Student: The target is the bacterial CRISPR system Cms protein Csm2: MTVFNLWKDREKGLIDPLLFSETAEKFAREIGGEGKKGRNLNKGTQLRRFFDEIVRLQSQAKNDAEKWSNLLPYIHMLVSKAAYAEGRKLVSSSFVDLIKSGINQIETPRDLNVFTNFFESFMGFYKLYGPN

The starting nanobody, numbered sequentially, is: QVQLQESGGGLVQPGGSLRLSCAASGSISGIHKMGWYRQTPGNQRELVATISFLGVPVYADSLKGRFTISRENAENTVYLQMNSLKPEDTAIYYCKYVLYLSGGGAERYWGQGTQVTVSS

Tutor: Every structure and every effect on binding here comes from computation, not measurement.

Student: What happens with F53→Y and V56→D in the binder's CDR2?

Tutor: F53 rests against target L72, P73 and H76, and V56 against V79 and K100. The design ranks far lower, with no reliable pose. Burying polar groups may be costly, but neither replacement can be blamed individually.

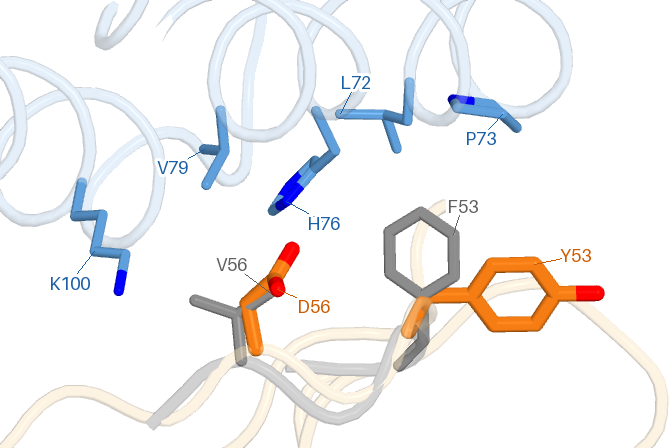
F53→Y and V56→D near target L72, P73, H76, V79 and K100, with old side chains gray, new ones orange and target residues blue. In every panel, a dashed line is a polar contact in that particular model; the text goes by what most predictions agree on, which may be fewer bonds.

Student: And L54→Y, next door?

Tutor: L54 leans on target H76. The replacement is predicted to destabilize the complex greatly, leaving the pose uncertain. Perhaps a second ring is hard to fit beside binder F53.

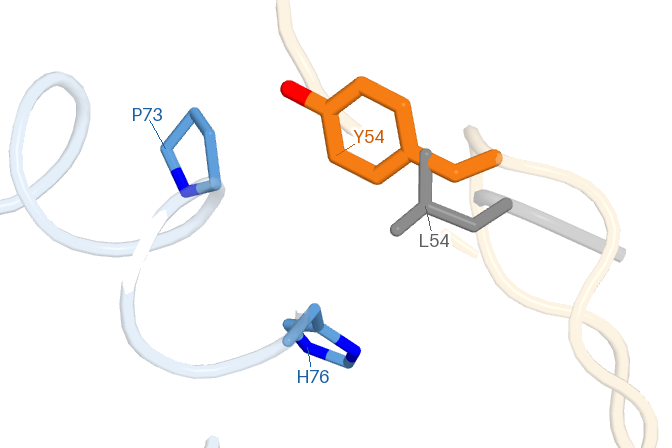
L54→Y with target P73 and H76.

Student: What about G103→D in CDR3?

Tutor: G103 only grazes target A65 and E66. This design ranks higher and becomes the parent. D103 just brushes E66, and binder T50 loses its hydrogen bond to target N104, so the contacts don't explain the gain.

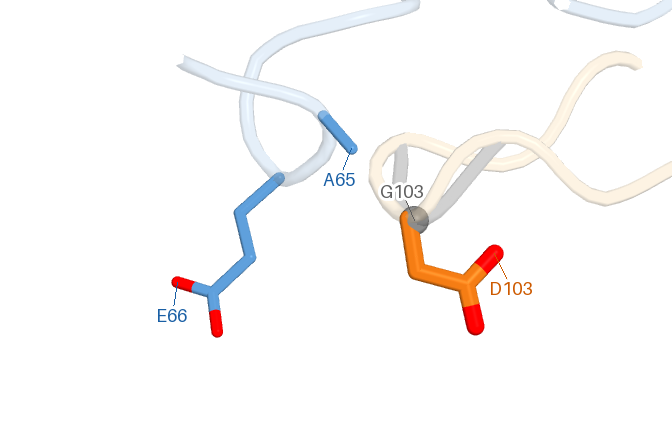
G103→D with target A65 and E66.

Student: How does L54→Y fare on this parent?

Tutor: L54 still sits against target H76. The design is far inferior by the score, with no dependable pose. Changing CDR3 apparently does nothing to accommodate the ring.

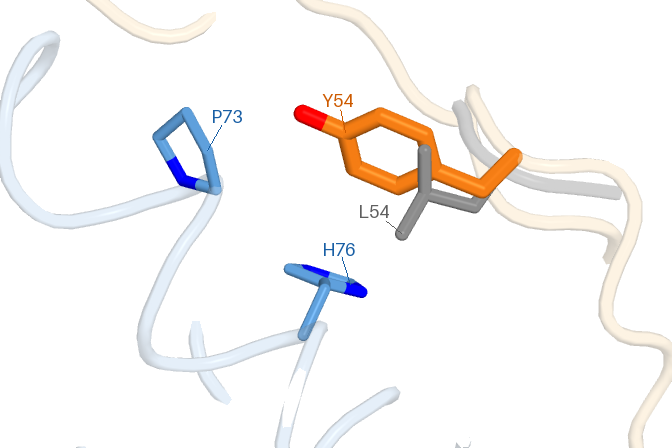
L54→Y beside target P73 and H76.

Student: Suppose T50→S accompanies L54→Y?

Tutor: T50, also in CDR2, hardly reaches target N104, while L54 contacts H76. The pair ranks much lower. S50 hydrogen-bonds to N104 and Y54 meets H76, but binder F53 loses target L72 and P73. That suggests the neighboring rings compete for room.

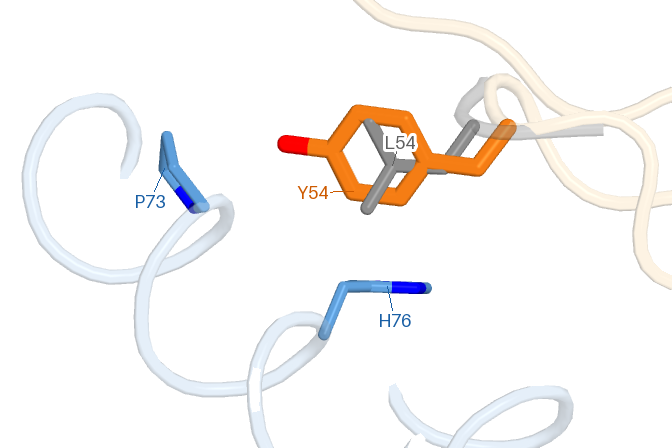
L54→Y shown against target P73 and H76.

Student: What do I31→R and S102→R do?

Tutor: I31 in CDR1 touches target L72 and P73, and S102 in CDR3 shares a backbone hydrogen bond with target W68. The prediction is severe destabilization, without a trustworthy pose. Long charged side chains may fit poorly here, though their effects can't be separated.

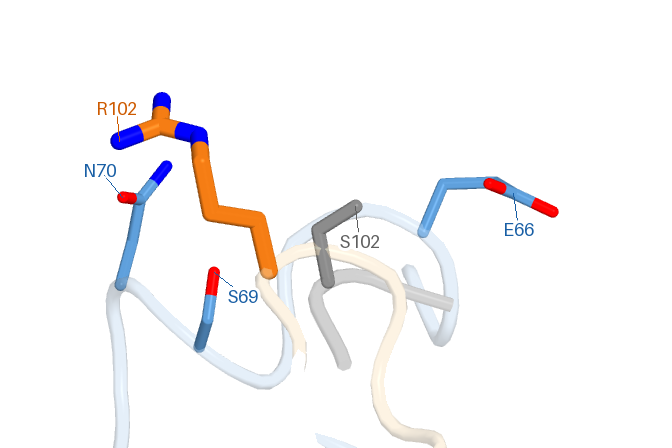
S102→R with target E66, S69 and N70.

Student: And F53→P?

Tutor: F53 covers target L72, P73 and H76. The design falls far below the parent, and its placement is uncertain. Proline probably leaves that surface uncovered, with binder L54 unable to compensate.

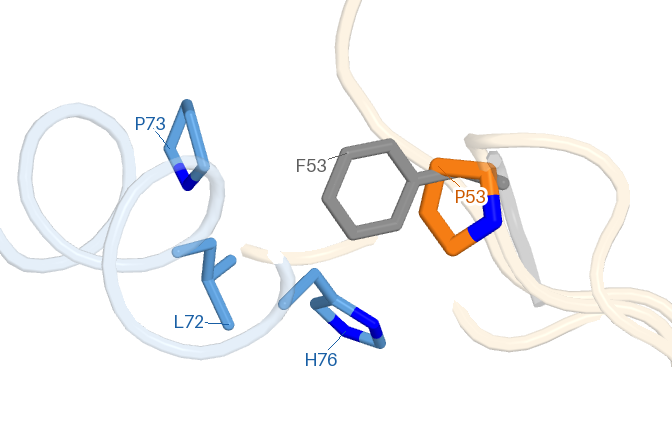
F53→P with target L72, P73 and H76.

Student: What comes of G104→Y in the binder's CDR3?

Tutor: The glycine skims target W68, T108 and P109. By the score, tyrosine is much inferior. It lies against target D64, W68 and P109, and binder T50 regains its bond to N104. However, F53 loses target L72, and S102 loses its bond to W68. The bulk may shift the binder out of position.

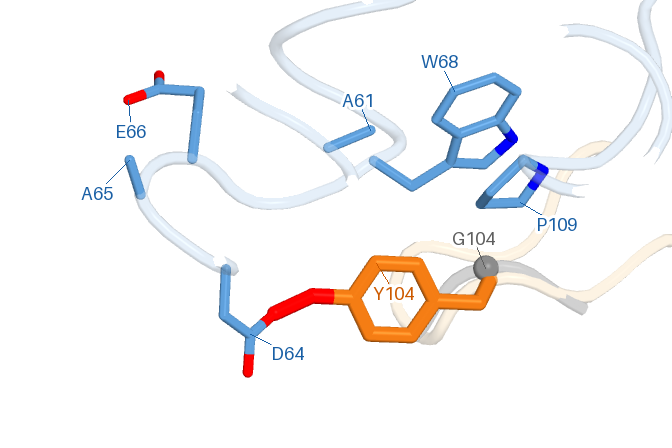
G104→Y with target A61, D64, A65, E66, W68 and P109.

Student: How about I31→E with F53→R?

Tutor: Both original residues contact target L72 and P73, and F53 also reaches H76. This design ranks far lower and has no convincing pose. Charges plausibly suit that largely nonpolar patch poorly, although either replacement could be responsible.

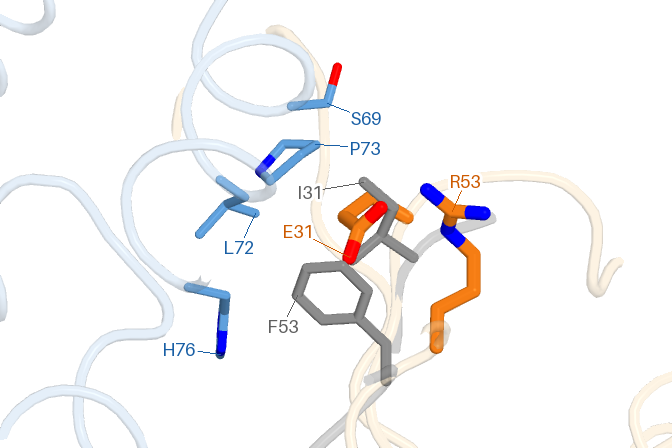
I31→E and F53→R with target S69, L72, P73 and H76.

Student: What does V58→T do in CDR2?

Tutor: V58 nestles against target K100, S101 and N104. Strong destabilization is predicted. T58 makes only glancing contact with target M1, K100 and N104. Threonine resembles valine in shape but trades a methyl for a hydroxyl, so nonpolar packing seems to matter here.

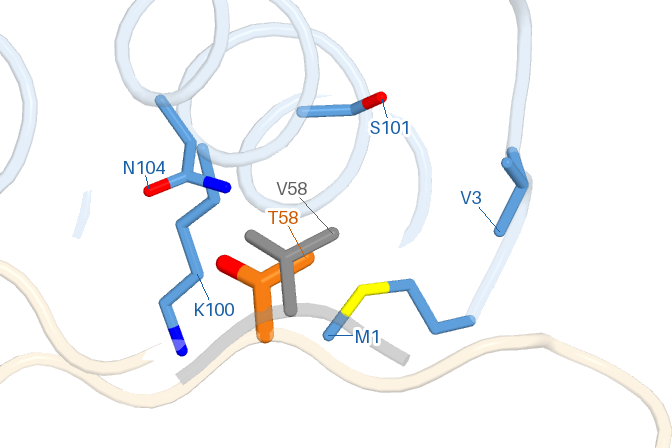
V58→T with target M1, V3, K100, S101 and N104.

Student: What if F53→P and L54→Y come together?

Tutor: F53 lies on target L72, P73 and H76, and L54 on H76. The combination is predicted to stabilize the complex, and both replacements enter the parent. P53 scarcely touches H76, while Y54 now covers P73 and H76. Binder I31 loses P73.

Each replacement alone ranks far lower on the same parent, so they depend on each other. Proline probably frees room or reshapes the loop, letting tyrosine take over the ring's job.

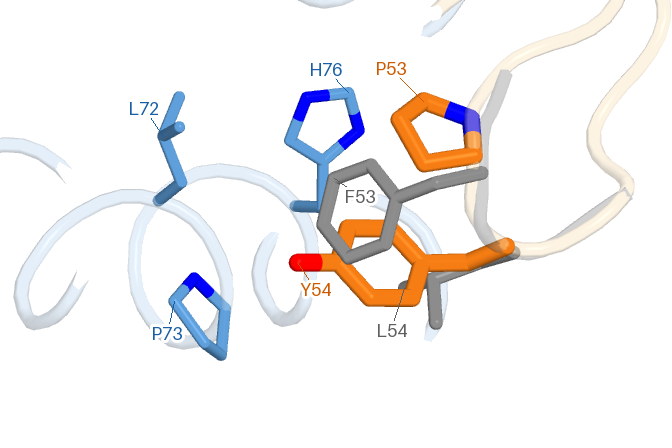
F53→P and L54→Y with target L72, P73 and H76.

Student: What about K33→N, just beyond I31?

Tutor: K33 hydrogen-bonds to the backbone of target N104, and lies along E107, forming a salt bridge. The design is far inferior by the score, with no reliable pose. Short, neutral asparagine presumably cannot replace lysine's reach and charge.

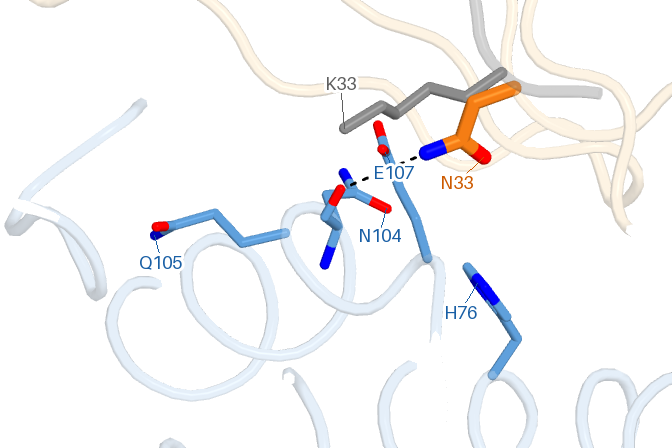
K33→N with target H76, N104, Q105 and E107.

Student: And K33→Y?

Tutor: The same lysine links to target N104 and E107 are at stake. Tyrosine ranks much lower too, again with an uncertain pose. It has length but no positive charge, which suggests that size cannot substitute for the salt bridge.

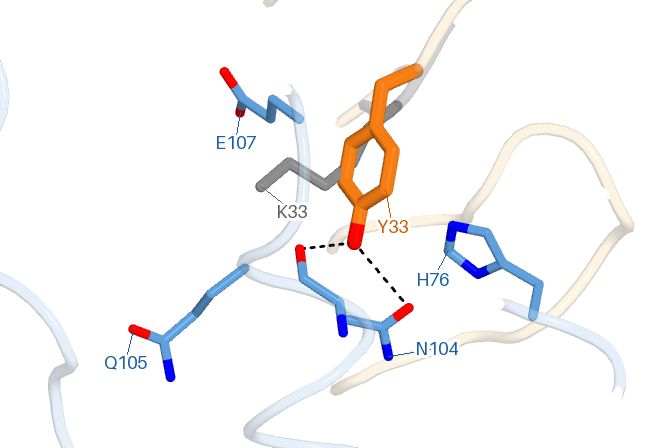
K33→Y with target H76, N104, Q105 and E107.

Student: How does I31→V compare?

Tutor: In this parent, I31 touches target L72. The design ranks about level, so the parent stays. V31 has no lasting target contact, and binder S102 loses its backbone bond to W68. Neither interaction appears essential in this setting.

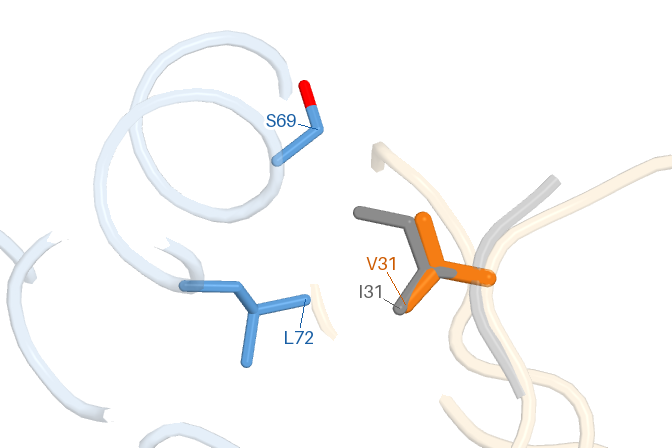
I31→V with target S69 and L72.

Student: What happens with S52→T and Y54→V in CDR2?

Tutor: S52 lightly touches target H76 and N104, while Y54 covers P73 and H76. The pair is predicted to destabilize the complex substantially. T52 and P53 now meet H76, V54 keeps only P73, and I31 gains target S69.

Meanwhile, binder V56 loses target V79 and K100, K33 no longer packs against E107, and binder D61 approaches the like-charged target D97. The binder seems to shift, though neither replacement is isolated as the cause.

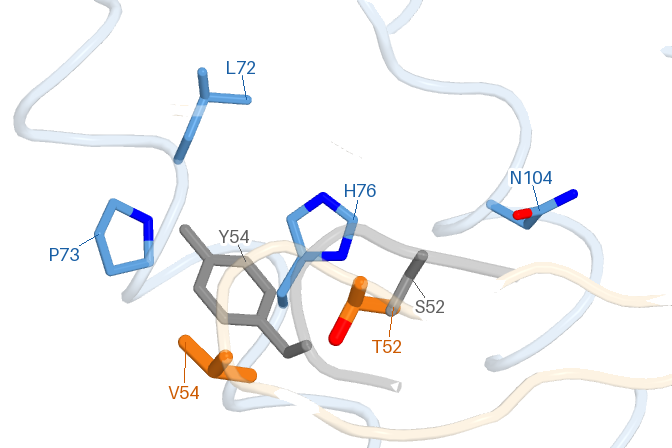
S52→T and Y54→V with target L72, P73, H76 and N104.

Student: And Y54→L with G104→P?

Tutor: Y54 rests on target P73 and H76, and binder G104 grazes W68, T108 and P109. The design ranks far lower, with no dependable pose. It recreates the unfavorable pairing of P53 with L54, which may be explanation enough. Proline could also strain CDR3, but its own effect is unknown.

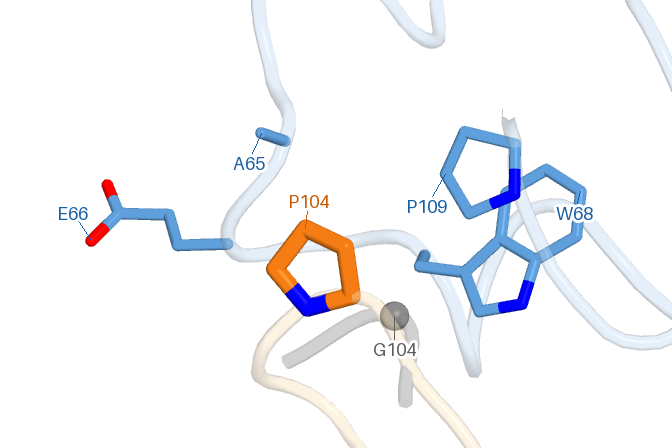
G104→P with target A65, E66, W68 and P109.

Student: What about G105→R in CDR3?

Tutor: G105 makes faint contact with target E107 and T108. The design is superior by the score and becomes the parent. R105 only brushes T108, so direct contacts don't account for the gain. A change in loop shape or overall charge is possible.

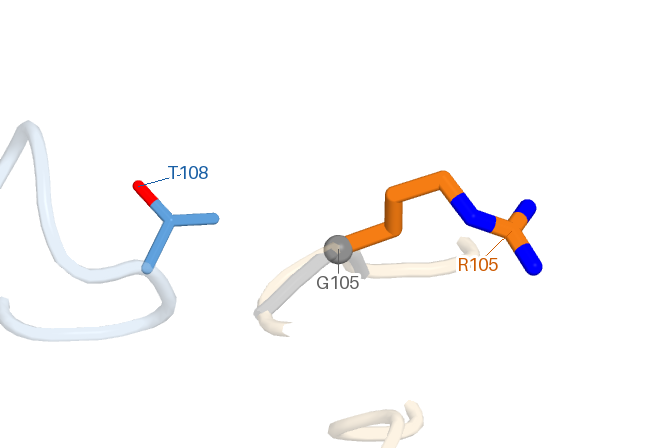
G105→R with target T108.

Student: Which design is best overall?

Tutor: The one carrying F53→P, L54→Y, G103→D and G105→R, which ranks far above the start and has a confidently predicted interface: QVQLQESGGGLVQPGGSLRLSCAASGSISGIHKMGWYRQTPGNQRELVATISPYGVPVYADSLKGRFTISRENAENTVYLQMNSLKPEDTAIYYCKYVLYLSDGRAERYWGQGTQVTVSS

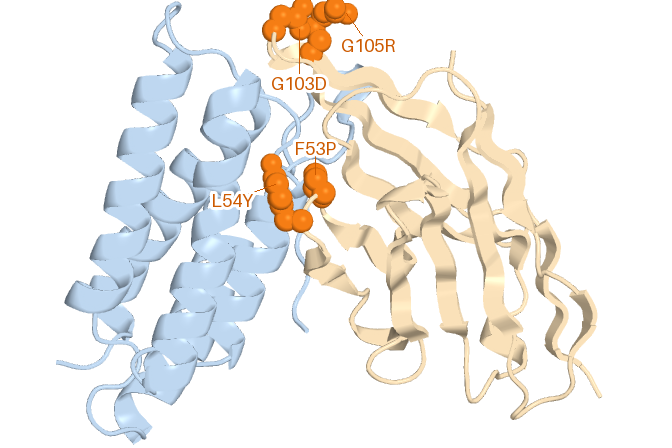
The whole final complex, with the target pale blue, the binder pale orange and side chains that differ from the start as orange spheres.

Student: So what does this target want from a binder?

Tutor: The predictions favor an aromatic ring on target P73 and H76, supplied either by F53 beside L54 or, better, by Y54 beside P53. They also favor lysine at binder position 33, bonding to target N104 and E107, and nonpolar valine at 58, against target K100, S101 and N104.

In the best model, binder V56 covers target V79 and K100, V98 and Y100 lie against E107, and R108 forms another salt bridge to it. Binder I31 and Y100 meet L72, while T50, D61 and S102 hydrogen-bond to target N104, T2 and W68 respectively. Most of these are not tested individually.

At the edge of the interface, the predictions favor D103 and R105 in CDR3, for reasons the contacts leave open, with glycine kept between them. They argue against having rings at both 53 and 54 or at neither, replacing K33, making position 58 polar, or putting a bulky ring at binder position 104. Charges facing target L72 and P73 also look unfavorable, though that evidence comes only from paired replacements.